The starting design is a 121-residue nanobody against a DUF3499 family protein from Acidimicrobiales.

Target sequence: MRRSCARPGCGEPAVVTLSYDYRAATVWLEPLAPEAHPMTHDLCERHAARTAPPRGWQLVMGSATPARPEPLLAS

Starting binder: QVQLVESGGGMVQPGGSLRLSCAASGFTDSKNWMHWVRRAPGKGPEWVSTINDDGRYTSYADSVEGRFTISRDNAKNTLYLQMNSLKPEDTALYYCAKESFGDDGGLRFYWGQGTQVTVSS

Modelled complex:
Amino acid sequence: MRRSCARPGCGEPAVVTLSYDYRAATVWLEPLAPEAHPMTHDLCERHAARTAPPRGWQLVMGSATPARPEPLLAS
Amino acid sequence: QVQLVESGGGMVQPGGSLRLSCAASGFTDSKNWMHWVRRAPGKGPEWVSTINDDGRYTSYADSVEGRFTISRDNAKNTLYLQMNSLKPEDTALYYCAKESFGDDGGLRFYWGQGTQVTVSS
């Protein structure tokens, strides 16, 4: 079953799972997970691209490999 | 317009109690997890506690577990933190925090200006 972007009113297919952890100060953007999870957001590519972590947090992108601490953050 | 406003901070002696409140408005998202985060003088933000939409899931940092209780009243759109057995190391500016979609469609992380808690003799 296809899952849709969590942004209200979007309706596009979800292709990214956004997860986060305040303890680690990290946001992860990864390929859509096999199952939806209450602590994550399913996003289309466009809305995932507009997501920014809080100031001072890490943004980790990629399939199964965490991004290195480099300028991967949109700003 | 998204807004979070904390209140209820103050000065107390060690062993005392305080109850913080956070009034939330302007959020229309289906997910409504909320958090308490604190910032002690000279330190970065420290996560304190998390509560889910209906309040059935709660989680606490080790340093506050057993002393602090997170709760919410969805009819009032208000988040609470009951702090008991306060210690000097609990001194910090306390923020409530929430994720919500912004106007441009990206997920945004919001927090208010915070409410100061000071625990000293």

Numbering runs sequentially along each chain, not by an antibody scheme. The binder's His35, Val37, Trp47, Glu99 and Phe109 gather around target Tyr20 and Tyr22. In CDR1, Trp33 rests on target Pro38 and Met39, while Phe101, Asp104 and Leu107 of CDR3 reach target Arg7, Arg50 and Thr51, respectively. All structures and binding effects here are computed estimates, presumably sensible but not measured.

Each step mutates the baseline, the best design so far.

## Step 1: F109W

Problem: Does F109W undermine what the starting design does well?

Solution: No, it improves predicted binding and is kept. Phe109 in CDR3 touches target Tyr20, Val27 and Pro54. Tryptophan trades Val27 for Tyr22 and Trp57 and hydrogen-bonds to Tyr20. Its broader ring and NH donor probably suit this aromatic patch.

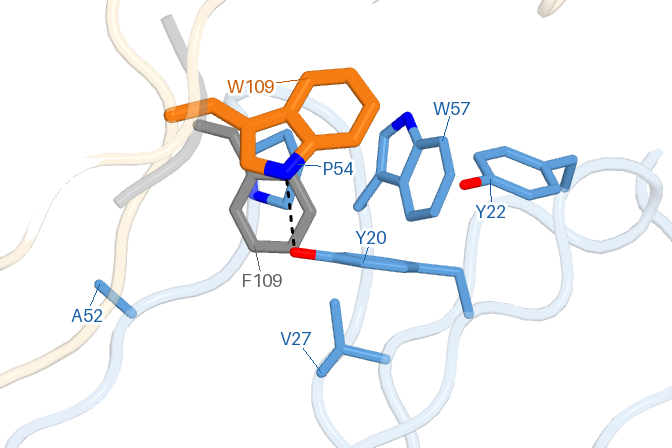
F109W, old side chain gray and new orange, with target residues including Tyr20, Tyr22, Pro54 and Trp57 in blue. Each close-up shows one of several predicted models, with close polar atoms joined by dashes; the text follows the consensus of the predictions, so the two can differ.

## Step 2: W33F

Problem: True or false: W33F costs the binder some binding.

Solution: False; predicted binding rises greatly, and Phe33 joins the baseline. Trp33 by now touches target Tyr20, Pro38, Met39, Thr40 and His41, and phenylalanine keeps all but Pro38. The smaller ring may fit more comfortably, though the contacts alone do not explain the gain.

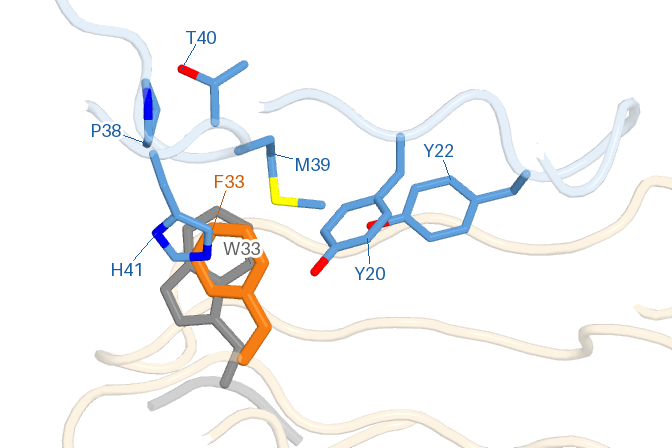
W33F beside target Tyr20 and Pro38 through His41.

## Step 3: E99N

Problem: What happens to binding when the binder carries E99N?

Solution: It is predicted to deteriorate sharply, so Glu99 stays. This CDR3 glutamate lies against target Tyr20 and His41 and hydrogen-bonds to both. Asparagine retains only the Tyr20 bond, and binder Trp109 loses its own bond to that tyrosine. A neutral amide seems a poor substitute for the carboxylate.

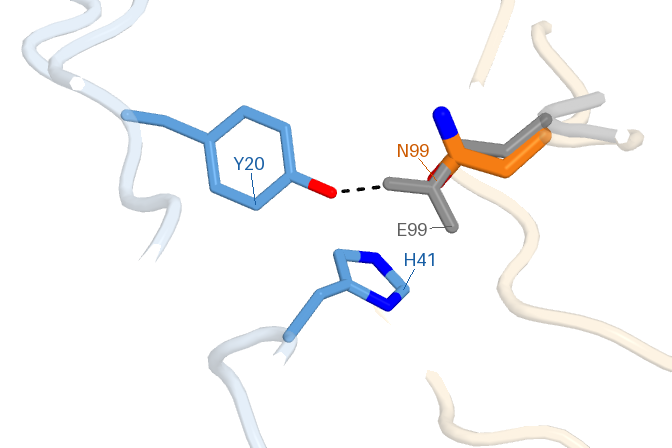
E99N with target Tyr20 and His41.

## Step 4: L107Q

Problem: Does L107Q undermine the baseline?

Solution: Yes, modelled binding weakens, and the mutation is dropped. Glutamine preserves the backbone pairing with target Ala52 but loses leucine's contact with His41 and its backbone hydrogen bond to Thr51. A nonpolar side chain probably helps seat this part of CDR3.

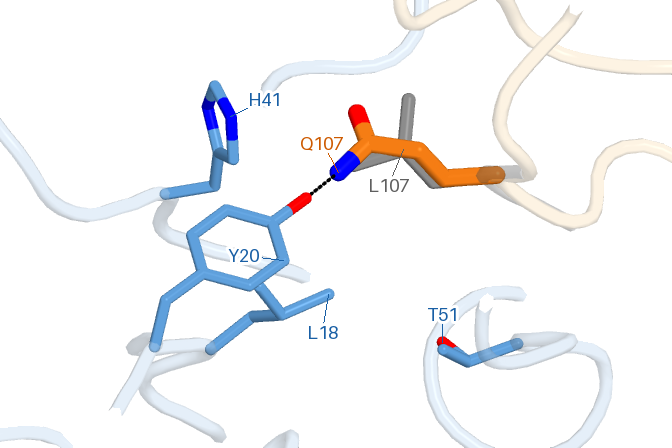
L107Q near target Leu18, His41 and Thr51.

## Step 5: K31S+W109F

Problem: True or false: K31S+W109F sacrifices binding.

Solution: True; the predicted loss is large, and neither is kept. Position 31 in CDR1 has no stable target contact as either residue. Phe109 gains target Pro53 but gives up Trp57 and the Tyr20 hydrogen bond. Step 1 makes this reversal the likely cause, although K31S is not tested alone.

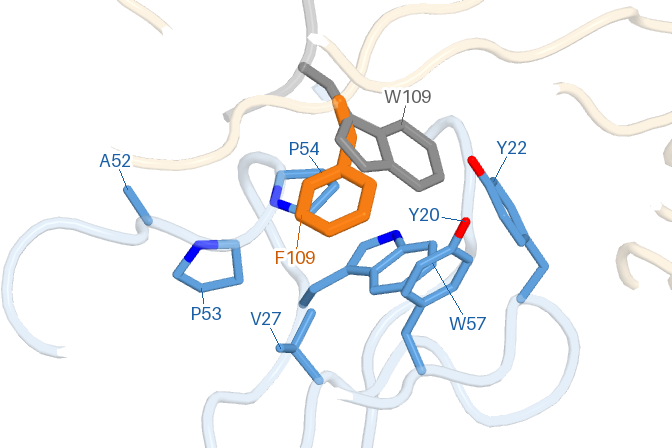
W109F among target Tyr20, Pro53, Pro54 and Trp57.

## Step 6: G105R+G106L

Problem: How does binding respond to G105R+G106L?

Solution: It falls steeply in the prediction, so both CDR3 glycines remain. They only graze the target, whereas Arg105 meets target Arg7 and sits near the like charge of Arg46, and Leu106 presses on Arg50. The loop loses hydrogen bonds to target Arg50 and Thr51. Repulsion, crowding or lost flexibility could each contribute.

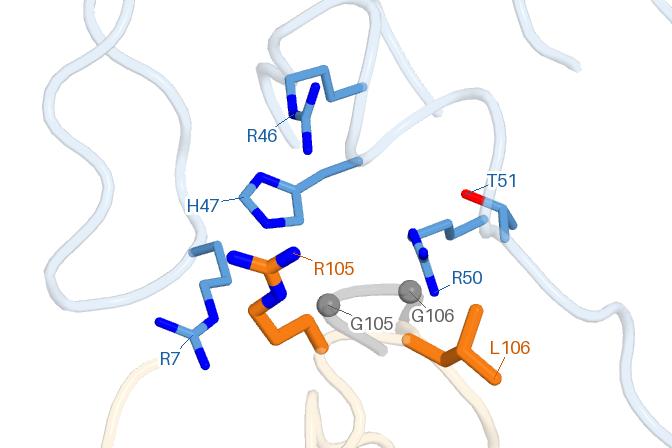
G105R+G106L facing target Arg7, Arg46 and Arg50.

## Step 7: T50L

Problem: Does T50L undercut the baseline's fit?

Solution: Yes, computed binding is far weaker, and Thr50 stays. This CDR2 threonine rests on target Tyr22, while leucine contacts Met39 instead. Some contacts form elsewhere, but CDR3 loses packing against target Tyr20, His41 and Trp57, suggesting that the extra bulk shifts the interface.

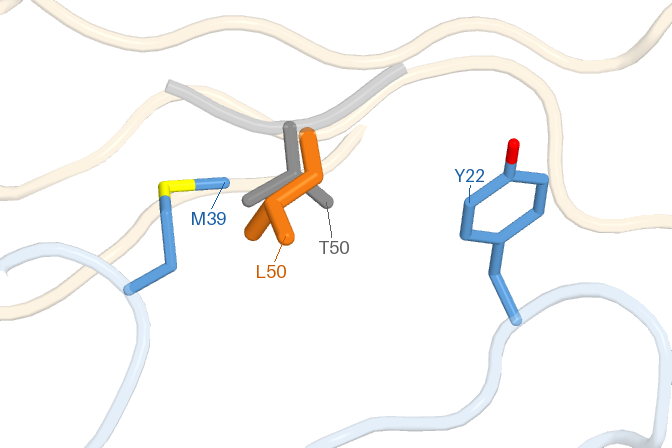
T50L with target Tyr22 and Met39.

## Step 8: S59A

Problem: True or false: S59A gives up some binding.

Solution: False; predicted binding is about the same, and the baseline is unchanged. Serine and alanine at this CDR2 position both merely brush target Met39, so the hydroxyl appears to add little.

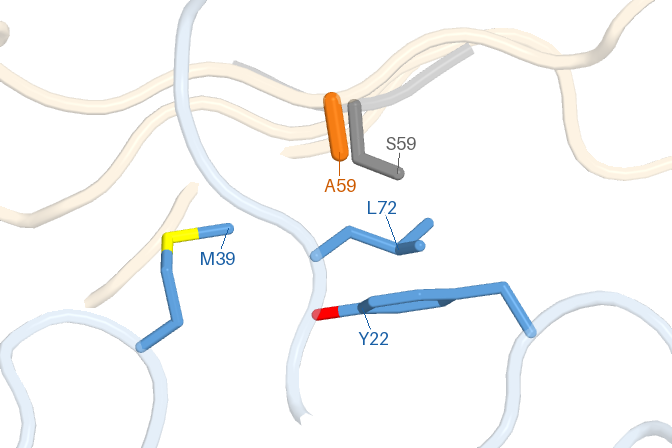
S59A near target Tyr22, Met39 and Leu72.

## Step 9: G105S

Problem: What becomes of binding with G105S?

Solution: It is expected to decline, so Gly105 stays. Like glycine, serine only skims target Arg7, His47 and Arg50. The loop gains backbone hydrogen bonds to Arg7, but binder Asp104 slips off target Arg50 and binder Phe33 off Thr40. Glycine may permit a loop shape that even a small side chain disturbs.

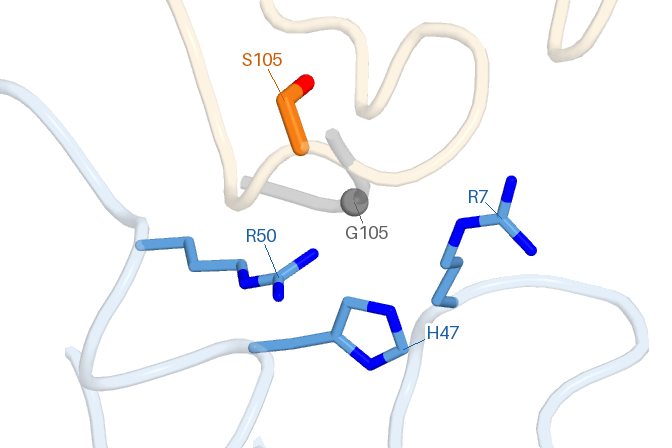
G105S beside target Arg7, His47 and Arg50.

## Step 10: D104E+L107P

Problem: Does D104E+L107P undermine what the baseline does well?

Solution: Yes, predicted binding drops heavily, and the pair is discarded. Glu104 loses aspartate's close contact with target Arg50. Pro107 moves from target His41 to Leu18 and Leu43, and the backbone bonds to Thr51 and Ala52 disappear. Proline's rigidity and missing NH may matter, but the two mutations' effects cannot be separated.

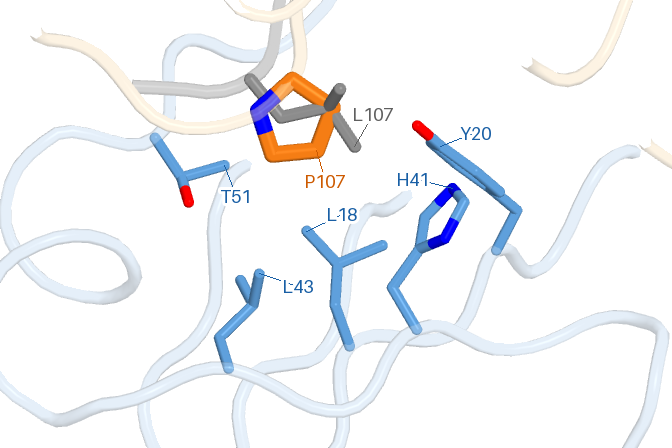
L107P among target Leu18, His41, Leu43 and Thr51.

## Step 11: F33N

Problem: True or false: F33N loosens the binder's hold.

Solution: True, by a wide predicted margin, so Phe33 stays. Its ring covers target Tyr20, Met39, Thr40 and His41, whereas asparagine offers just a hydrogen bond to Tyr20. The salt bridge from binder Asp62 to target Arg23 also goes. The polar link apparently cannot replace broad packing.

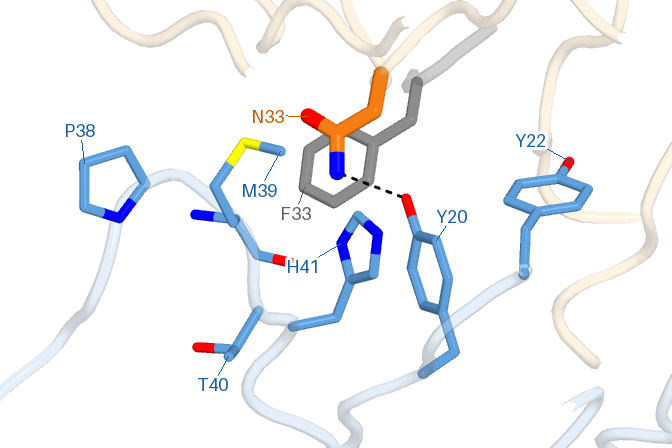
F33N with target Tyr20, Met39, Thr40 and His41.

## Step 12: S59I+E99D

Problem: What happens to binding with S59I+E99D?

Solution: It is predicted to improve, and both mutations enter the baseline. Where Ser59 hardly reaches target Met39, isoleucine lays a hydrophobic side chain against Met39 and Tyr22. Asp99 keeps glutamate's bonds to target Tyr20 and His41, suggesting that Asn99 lacks charge rather than length. Neither mutation can be credited alone.

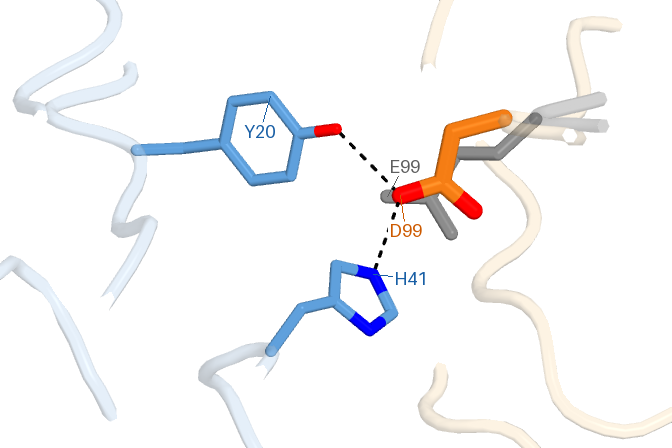
E99D with target Tyr20 and His41.

## Step 13: I59L+D104G

Problem: Does I59L+D104G set the new baseline back?

Solution: No, it roughly keeps pace in the prediction, but is not adopted. Leu59 retains target Tyr22 and Met39 and adds Leu72 and Leu73. Gly104 loses aspartate's packing and backbone bond to target Arg50. A gain may offset a loss, or both may be minor.

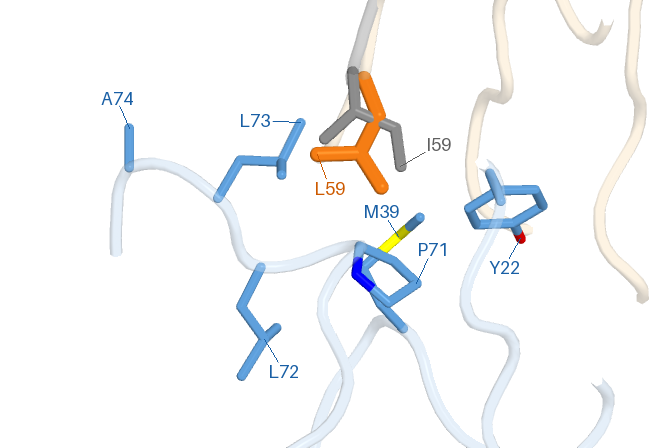
I59L near target Tyr22, Met39, Leu72 and Leu73.

## Step 14: F33S

Problem: True or false: F33S costs binding.

Solution: True; modelled binding is much weaker, and Phe33 remains. The ring now spans target Tyr20 and Pro38 through His41, while serine scarcely reaches Met39. Binder Asn52 also loses its bond to the target's Pro38 backbone. So small a residue probably leaves a gap.

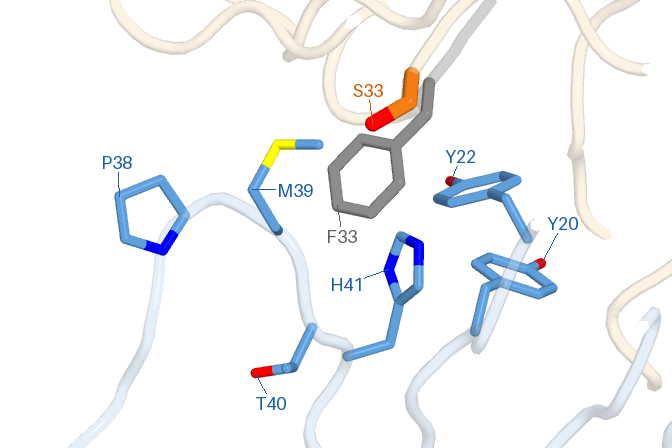
F33S beside target Tyr20 and Pro38 through His41.

## Step 15: T58S

Problem: How does binding fare with T58S?

Solution: It is expected to stay about level, and the baseline keeps Thr58. A glancing contact with target Ala74 becomes one with Leu73, so this CDR2 position seems peripheral. Binder Asp104 loses its backbone bond to target Arg50 without evident cost.

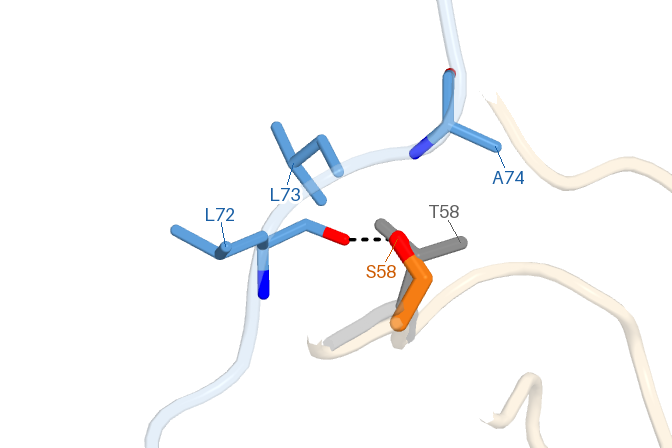
T58S near target Leu72, Leu73 and Ala74.

## Step 16: F33Y+T50W

Problem: Does F33Y+T50W undermine the baseline?

Solution: Yes, predicted binding suffers greatly, and neither is kept. Tyr33 holds target Pro38 and His41 but loses Tyr20, Met39 and Thr40. Trp50 leaves target Tyr22 for Pro38 and Met39, both of which binder Asn52 releases. Crowding at position 50 would echo step 7, though the added hydroxyl may also contribute.

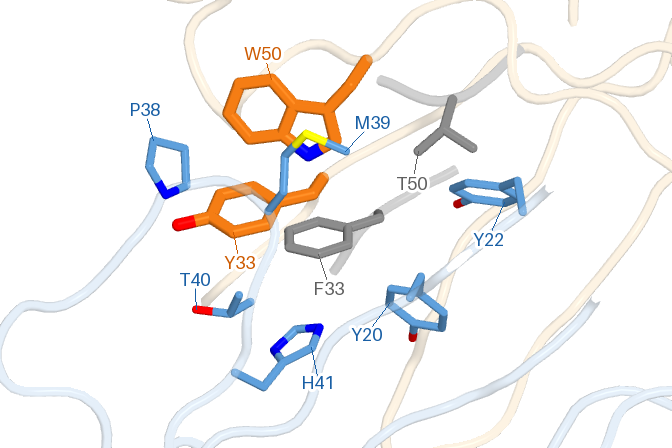
F33Y+T50W with target Tyr20, Tyr22, Pro38 and Met39.

## The resulting design

The best design comes from step 12 and carries W33F+S59I+E99D+F109W. It is predicted to bind far better than the start, with a confidently modelled interface.

Final binder: QVQLVESGGGMVQPGGSLRLSCAASGFTDSKNFMHWVRRAPGKGPEWVSTINDDGRYTIYADSVEGRFTISRDNAKNTLYLQMNSLKPEDTALYYCAKDSFGDDGGLRWYWGQGTQVTVSS

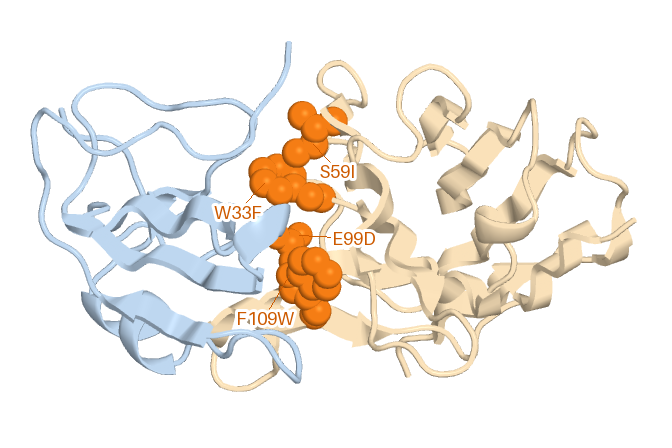
The final complex, target pale blue and binder pale orange, with side chains that differ from the start as orange spheres.

The predictions favor a binder that surrounds target Tyr20, Tyr22 and the Pro38 to His41 stretch. That means phenylalanine at binder position 33, tryptophan at 109, an acidic residue at 99 and a compact threonine at 50. Isoleucine or leucine fits at 59, though neither is tested alone. Along CDR3, the predictions favor glycine at 105 and leucine at 107, whose backbone bonds to target Thr51 and Ala52, while the unmutated Phe101 covers target Ala6 through Pro8.

They disfavor small polar residues or tryptophan at binder position 33, a neutral amide at 99 or 107, and bulk at 50. On the evidence of paired mutations, they also caution against proline at 107 and large or positive side chains at 105 and 106, opposite the target's arginines.